Interviewer: The target is coenzyme PQQ synthesis protein D (PqqD) from Eubacteriales: MDKFARQIIYSNNNVNKFFLSPYIDIEIGDDGIIVERSDDGKFIMLGNHDTSSMLRILRDLREGVTFDELKKKVEIELNEEDALTWIRALYQKGIIE

The starting binder is a nanobody, numbered sequentially rather than by an antibody scheme: QVQLQESGGGLVQAGGSLRLSCAASGRTSSINAMGWFRQAPGKEREFVTAIRRNDGSTNYADSVKGRFTISRDNAKNTAYLQMNSLKPEDTAVYYCAGEILVSGGGLFDPDYWGQGTQVTVSS

The two are predicted to dock like this:
């Protein structure tokens, strides 16, 4: 079982919730929200989503969320049909941990 | 379910042209780059081209520069690959690919893959 799959299980049992990386700075750009890693200077576009909805999800991630909570928010508030793939991309790119 | 579906492949004589299309189905507004890879028999899958949604910037493999053009219709979530001056060496299965989160200066690293469409260029 890979690391991401293990994290899903633990987070849904209220162990090791998903958190926004402490190295991420958030900026509002012309093409949507941009996250920038302060430790390497790379930036990542999160997508052309509603800005208020995205900021609420990022705020919730600062507090910690279970996978099921995050998946539901991404599906409903961001209108992303394939939330699993989207959340996996955040994890793989080091935006959440 | 988000899926990528290629169309437009086929058989063409050397020097000819083909236009491939790739439509993204399902609800997603987070595909920030679309592009194409290809795989010839007995070879590894190789990058062909990609286009970014935010600024329309494009990148091409050296082997196709000047002959292939990528474009994107963001309203339709569809990418197009215009393939001109085709050579037998362009014969391959062409895969559409999509990347959800695109980093500045980063290489195209897809999260979604299509099933592929055959392009055959006869001499």
């Amino acid at each position: 079982m890979d690391k991401f799959a293990r994290q899903i299980i633990y987070s849904n049992n209220n162990v090791n919730k998903f958190f926004l990386s402490p190295y991420i700075d958030i900026e509002i750009g012309d093409d949507g929200i941009i996250v920038e890693r302060s430790d390497d200077g790379k930036f990542i576009m999160l997508g052309n989503h509603d800005t208020s909805s995205m900021l609420r999800i990022l705020r919730d991630l600062r507090e910690g969320v279970t996978f099921d909570e995050l998946k539901k928010k991404v599906e409903i508030e961001l209108n992303e049909e394939d939330a699993l793939t989207w959340i996996r991309a955040l994890y793989q790119k080091g935006i959440i941990e | 379910q988000v899926q990528l579906q290629e169309s437009g492949g086929g058989l063409v004589q050397a020097g000819g042209s083909l236009r491939l299309s790739c439509a993204a189905s399902g609800r997603t507004s987070s595909i920030n780059a679309m592009g194409w890879f290809r795989q010839a028999p007995g070879k590894e899958r190789e990058f062909v081209t990609a286009i970014r949604r935010n600024d329309g910037s494009t990148n091409y493999a050296d082997s196709v520069k000047g002959r292939f053009t990528i474009s994107r219709d963001n309203a339709k979530n569809t990418a197009y690959l215009q393939m001109n001056s085709l050579k037998p060496e362009d014969t391959a299965v062409y895969y559409c690919a999509g990347e959800i989160l695109v980093s500045g200066g980063g290489l195209f690293d897809p999260d979604y893959w299509g099933q592929g469409t055959q392009v055959t260029v006869s001499s």

How does it sit?

Designer: Its CDR3 runs along the target strand at F43 to M45 and reaches the helix carrying T85, W86 and K93. CDR1 meets the target's N48 and N79 to E81, while CDR2 touches M45. These complexes are models, so every structure and outcome is computed rather than measured.

Interviewer: In CDR3, Y112 hydrogen-bonds to target D82 and lies against D82 and T85. Is Y112R predicted to be better, worse or the same?

Designer: Worse, with no reliable pose. Arginine could pair with aspartate, but apparently that cannot replace tyrosine's fit.

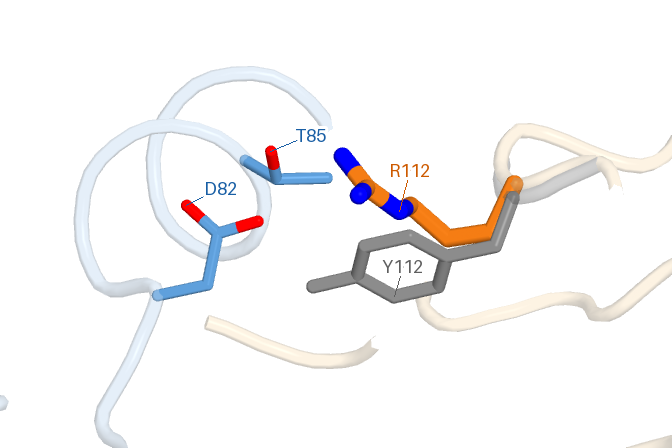
Y112R overlaid on the earlier pose near D82 and T85, with the old side chain gray, the new orange and target residues blue. These views use one predicted model apiece and draw its polar contacts as dashes; a bond that most other predictions lack is treated as absent in the text.

Interviewer: S29 in CDR1 and G104 in CDR3 make backbone bonds, S29 to target N48 and E80, G104 to F43. Should S29Y/G104R/Y112S count as a predicted gain?

Designer: No, it loses predicted binding and has no dependable pose. Losing Y112 again may contribute, but the edits can't be separated.

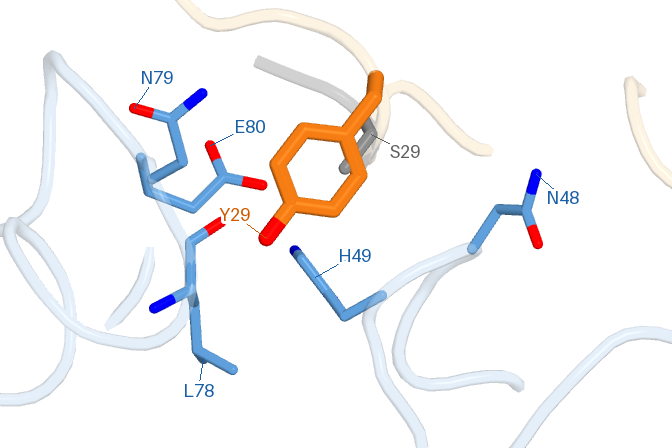
S29Y overlaid on the earlier pose near target N48, H49 and E80.

Interviewer: Y112F keeps the ring beside target D82 and T85. Is it expected to strengthen binding?

Designer: No, it is predicted to weaken it, and the placement is uncertain. Only the hydroxyl is removed, suggesting that its bond to D82 matters.

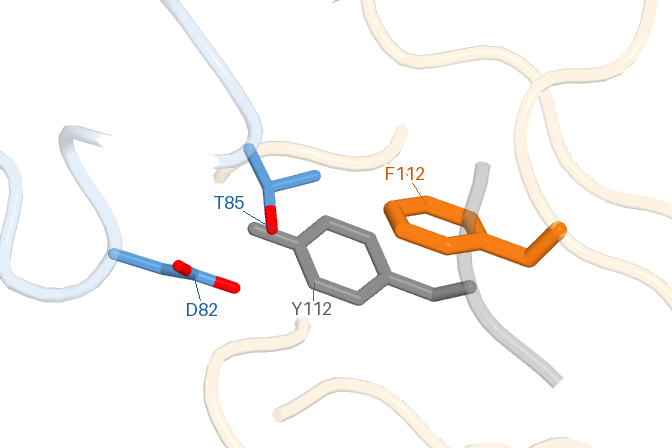
Y112F beside target D82 and T85.

Interviewer: N54 in CDR2 touches target M45, G104 bonds to F43, and L107 in CDR3 has no steady partner. How does N54Y/G104S/L107D change modelled binding?

Designer: It boosts it, making this the baseline, the best design so far. Y54 keeps M45, S104 adds packing and another hydrogen bond with F43, and D107 stays unengaged. A snugger fit along the strand may help, though no edit earns individual credit.

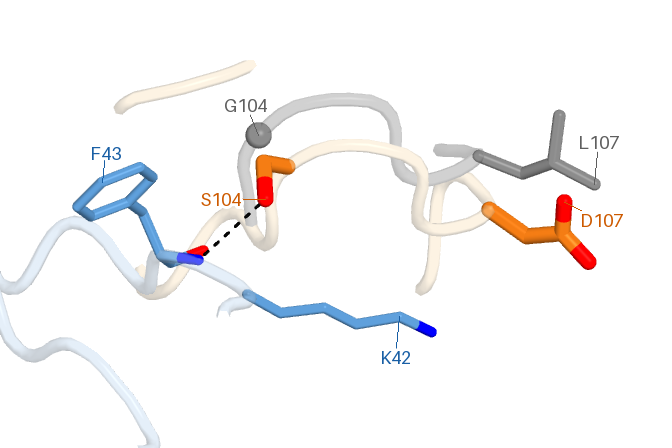
G104S and L107D, with target K42 and F43.

Interviewer: S30 in CDR1 now only grazes target H49. How does S30A compare with the baseline?

Designer: About the same, by prediction, so serine stays. Alanine also just brushes H49, and the hydroxyl seems to contribute little here.

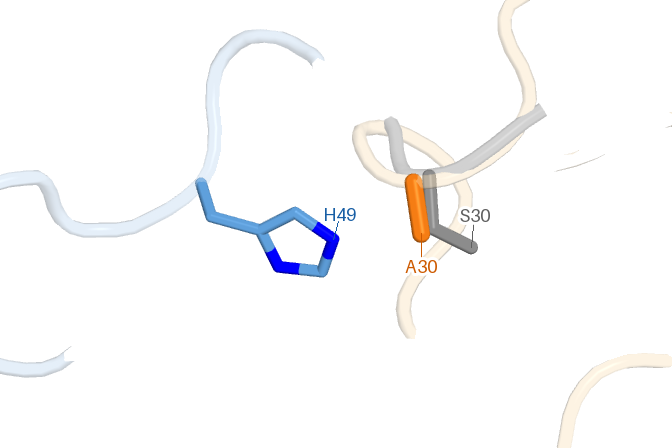
S30A beside target H49.

Interviewer: S29 holds target N48 through its backbone. Is S29F a predicted gain?

Designer: Yes, it gains predicted binding and is carried forward. The ring nestles among target M54, E77, L78 and W86, probably covering a largely hydrophobic patch that serine cannot fill.

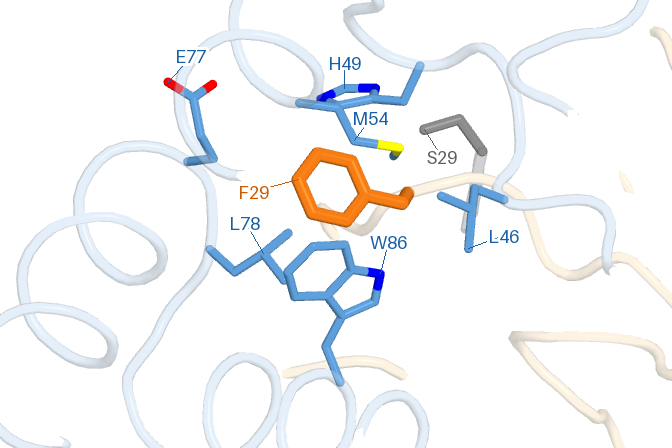
S29F near target M54, E77, L78 and W86, with the old binder overlaid on the new pose.

Interviewer: Besides F29 in that patch, CDR3's I100 rests against target T85 and W86, and L101 against L46, A89, L90 and K93. Is F29S/I100S/L101D likely to strengthen modelled binding?

Designer: No, it is predicted to weaken it greatly, and no convincing pose emerges. Hydrophobic side chains all turn polar together, which plausibly strips the interface of its core.

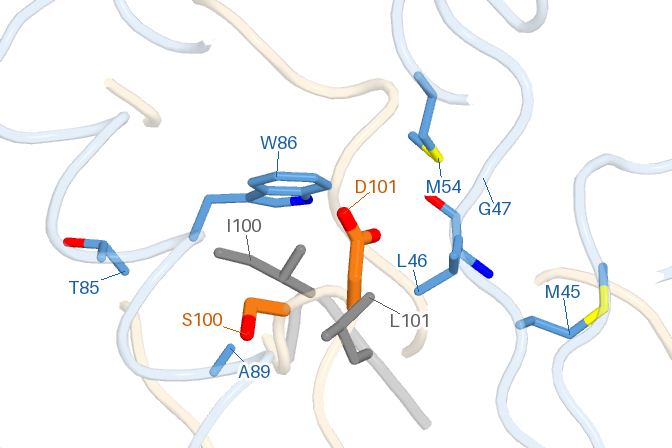
L101D and I100S overlaid on the earlier pose near target L46, T85, W86 and A89.

Interviewer: T28 in CDR1 skims target H49 and L78, I100 meets T85 and W86, and S104 touches K42 and F43. What does T28S/I100L/S104G do?

Designer: It leaves predicted binding about as is, so the baseline stands. S28 remains peripheral, L100 keeps isoleucine's partners, and G104 retains the backbone bond to F43. These conservative swaps seem to preserve the essentials.

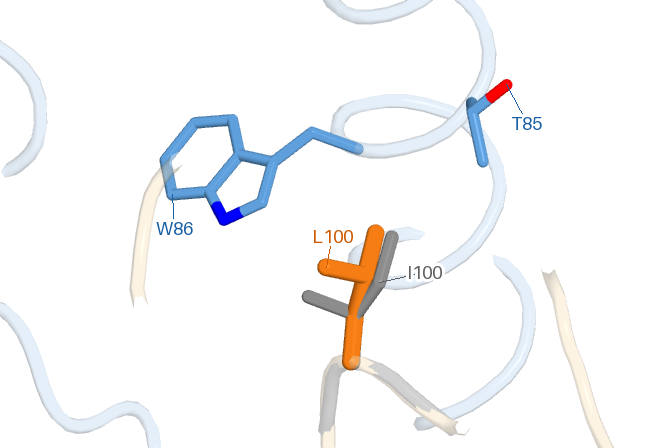
I100L beside target T85 and W86.

Interviewer: S30 touches target G47, Y54 covers F43 and M45, and L101 sits between L46 and the helix. Is S30R/Y54V/L101S predicted better, worse or the same?

Designer: Far worse, without a trustworthy pose. Shrinking Y54 and L101 may cost hydrophobic contact, though arginine could share the blame.

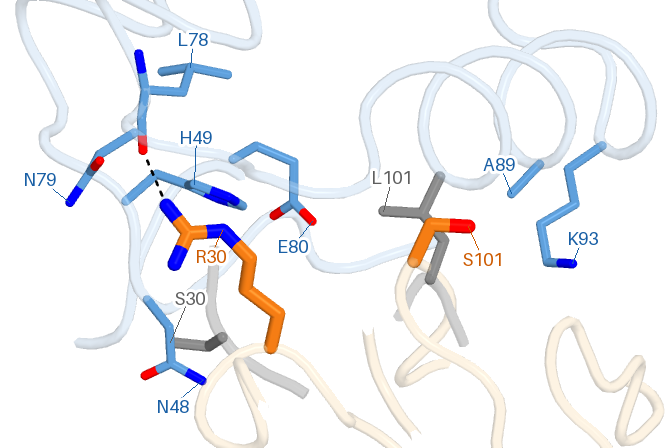
S30R and L101S, with target N48, H49, A89 and K93.

Interviewer: N32 in CDR1 lies against target M45 and hydrogen-bonds to its backbone. Should N32F count as a gain?

Designer: No, it loses predicted binding. The ring touches M45 and G47 but cannot make that bond, and binder F29 loses target M54 and E77. Extra bulk seems a poor substitute for the amide.

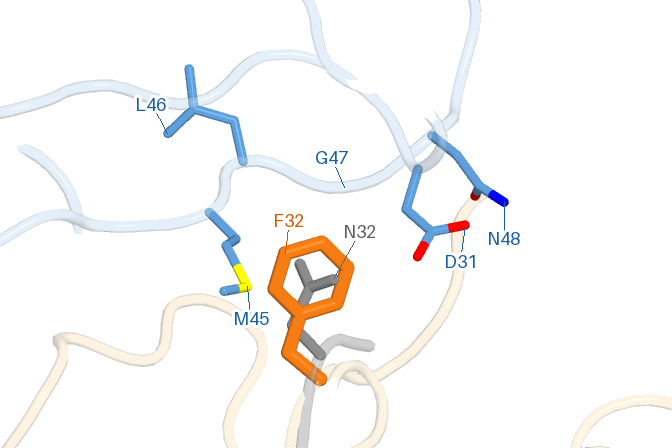
N32F near target M45, L46 and G47.

Interviewer: L101Y replaces the leucine among target L46, A89, L90 and K93. Is it predicted to strengthen binding?

Designer: No, predicted binding is much weaker, with no settled pose. The site may be too tight for a rigid ring with a polar tip.

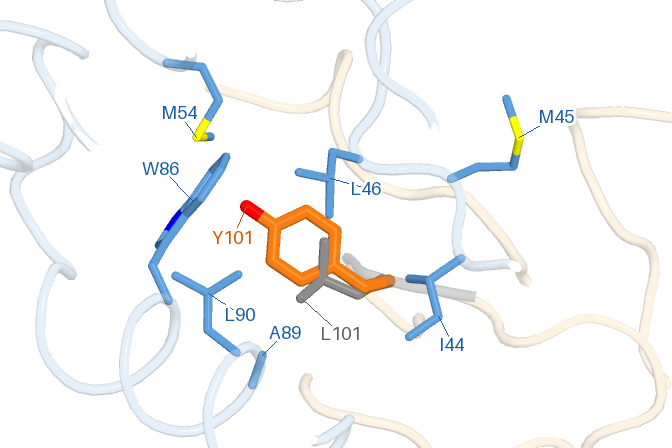
L101Y near target L46, W86, A89 and L90.

Interviewer: Back at the asparagine bonded to target M45, how does N32T change modelled binding?

Designer: It erodes it. Threonine touches L46 but drops the M45 bond, so being polar seems insufficient without asparagine's reach and geometry.

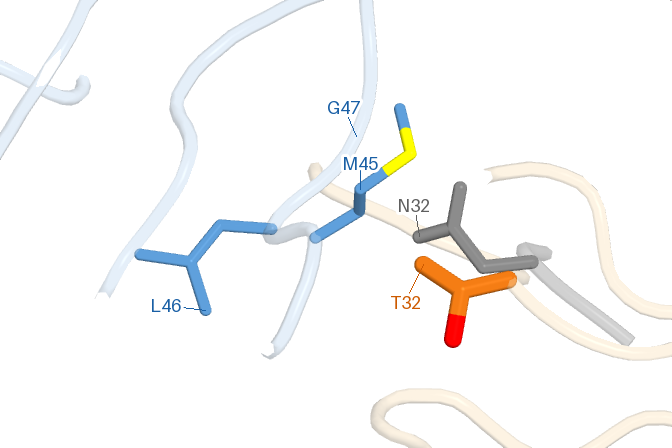
N32T near target M45, L46 and G47.

Interviewer: G105 in CDR3 has no lasting target contact. Where does G105D stand against the baseline?

Designer: It is predicted to be far better, and becomes the baseline. Aspartate forms a salt bridge with target K42, likely anchoring the loop at the strand's end. Binder Y54 also gains target D31, and I100 gains A89.

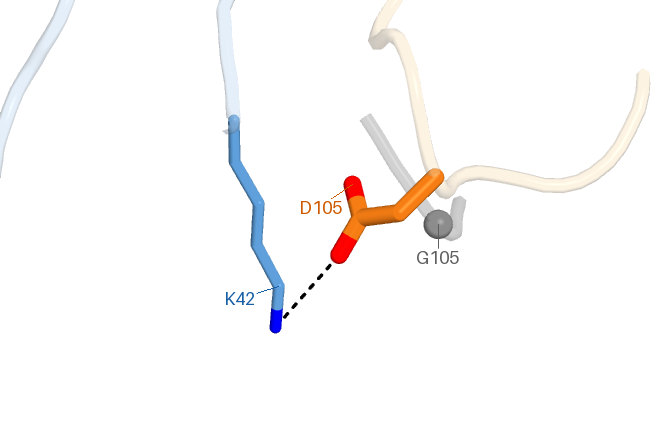
G105D beside target K42.

Interviewer: F29 occupies the target's M54 and W86 patch, I100 spans T85, W86 and A89, and S104 bonds to F43. Is F29L/I100T/S104G a predicted gain?

Designer: No, a large loss. L29 has no stable contact, T100 only brushes the target, and G104 keeps just its backbone bond. S104G appeared in a neutral mutant earlier, so I suspect the lost hydrophobic packing.

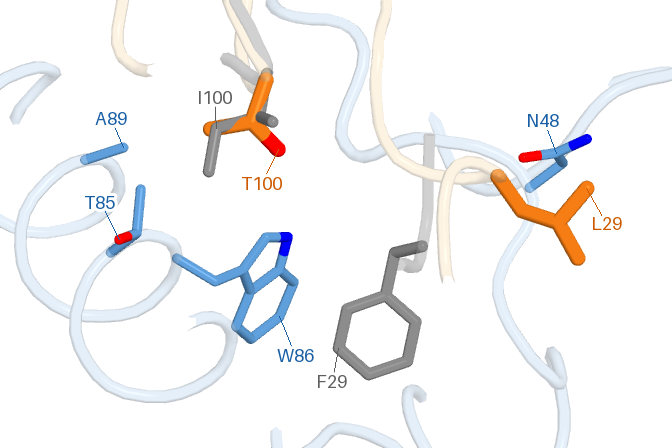
F29L and I100T with target N48, T85, W86 and A89, the old binder overlaid on the new pose.

Interviewer: E99 in CDR3 forms a salt bridge with target K93. Is E99I expected to strengthen binding?

Designer: No, it is predicted to weaken it sharply. Isoleucine finds no steady partner, and binder F29 slips off target M54 and W86. The charge pair may steady the whole arrangement.

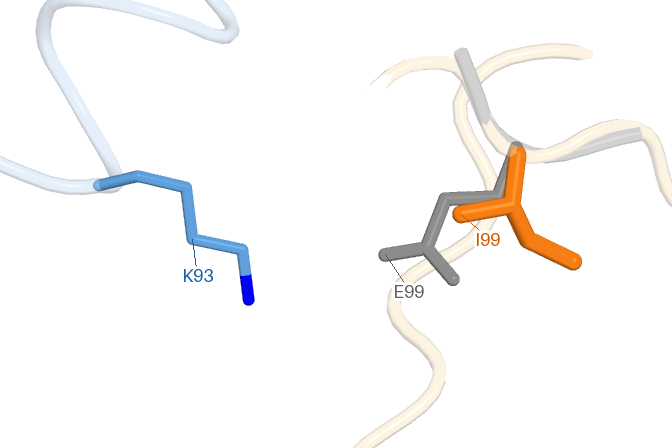
E99I beside target K93.

Interviewer: F29 and L101 fill their hydrophobic sites, and S30 now bonds to the backbone of target N48 and H49. How does F29W/S30E/L101M change modelled binding?

Designer: It erodes it badly. M101 keeps leucine's partners, but W29 leaves the patch for N48, and E30, though bonded to H49, sits near the target's like-charged E80. Poor ring fit and repulsion are both plausible causes.

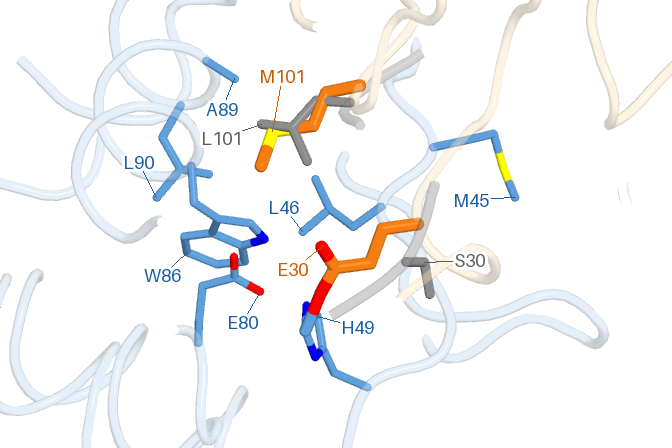
L101M and S30E, with target L46, H49, E80 and W86.

Interviewer: E99K reverses the charge paired with target K93. Is it predicted better, worse or the same?

Designer: Far worse, and it cannot be placed reliably. Facing lysines would repel, and together with E99I this argues for an acid here.

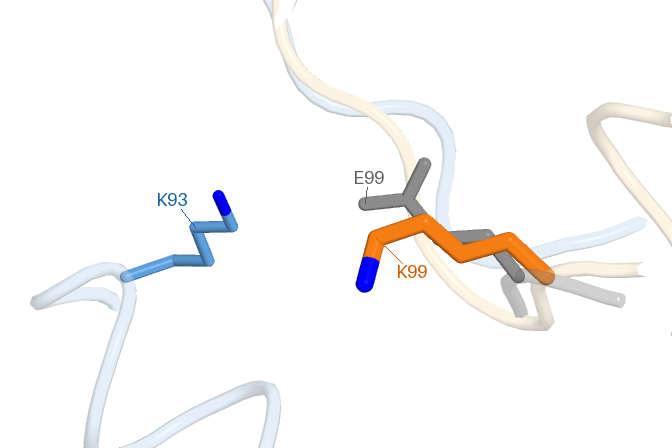
E99K beside target K93.

Interviewer: R27 in CDR1 forms salt bridges with target D50 and E77, S103 in CDR3 grazes F43, I44 and K93, and S104 bonds to F43. Should R27Q/S103T/S104N count as a gain?

Designer: No, predicted binding falls steeply. Q27 loses steady contact, T103 meets I44, N104 drops the extra F43 bond, and binder F29 loses much of its patch. The missing positive charge is a likely factor, though it isn't isolated.

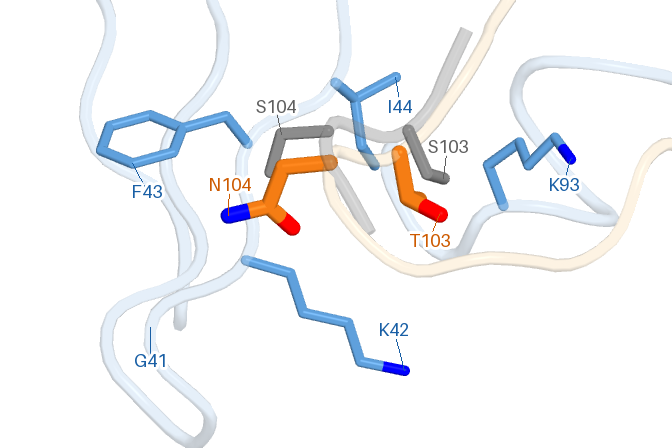
S104N and S103T near target K42, F43 and I44.

Interviewer: N32 now bonds to the backbone of both target M45 and L46. Is N32R likely to strengthen modelled binding?

Designer: No, it is predicted to weaken it severely, leaving no credible pose. Arginine may be too long, and like the other replacements it lacks asparagine's compact amide.

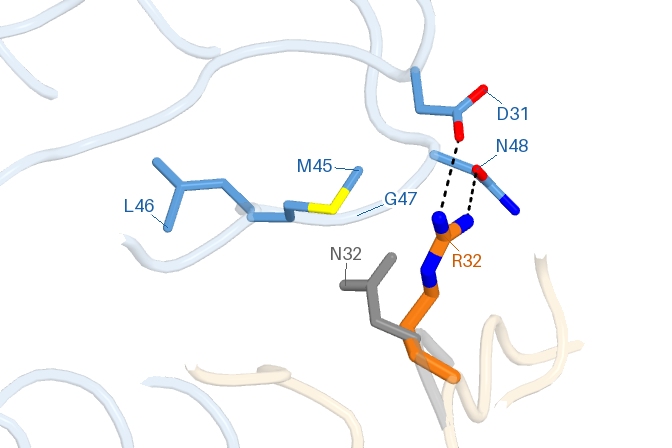
N32R near target M45, L46 and G47.

Interviewer: Which design comes out best overall?

Designer: The one carrying S29F/N54Y/G104S/G105D/L107D, with a confidently modelled interface and far better predicted binding than the start: QVQLQESGGGLVQAGGSLRLSCAASGRTFSINAMGWFRQAPGKEREFVTAIRRYDGSTNYADSVKGRFTISRDNAKNTAYLQMNSLKPEDTAVYYCAGEILVSSDGDFDPDYWGQGTQVTVSS

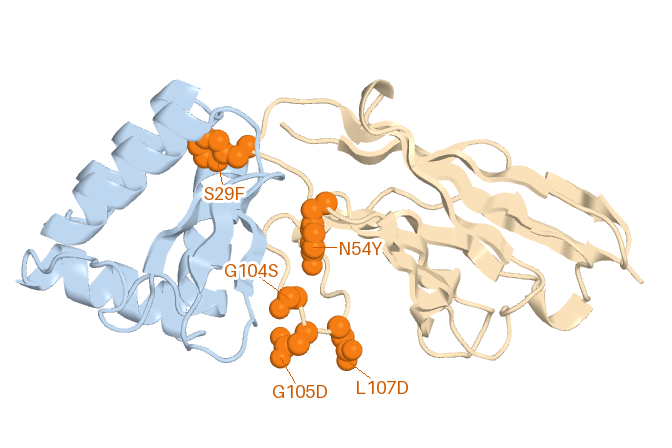
The final complex, with the target pale blue, the binder pale orange and side chains that differ from the start as orange spheres.

Interviewer: What does this target want from a binder?

Designer: The predictions favor a hydrophobic core with matched charges around it. Phenylalanine at binder position 29 covers the target's M54, L78 and W86, while aliphatic side chains at 100 and 101 meet its helix and L46. Acids at 99 and 105 pair with target K93 and K42, and binder R27 faces D50 and E77, though its role is less certain.

They also favor precise hydrogen bonds: asparagine at 32 to the target's M45 and L46 backbone, tyrosine at 112 to D82, and the backbone of 102 and 104 along the strand. They argue against removing or reversing the charge at 99, replacing N32 or Y112, and putting tyrosine at 101. More tentatively, since those edits came in groups, avoid resizing F29, making 100 or 101 polar, or placing an acid at 30 near target E80.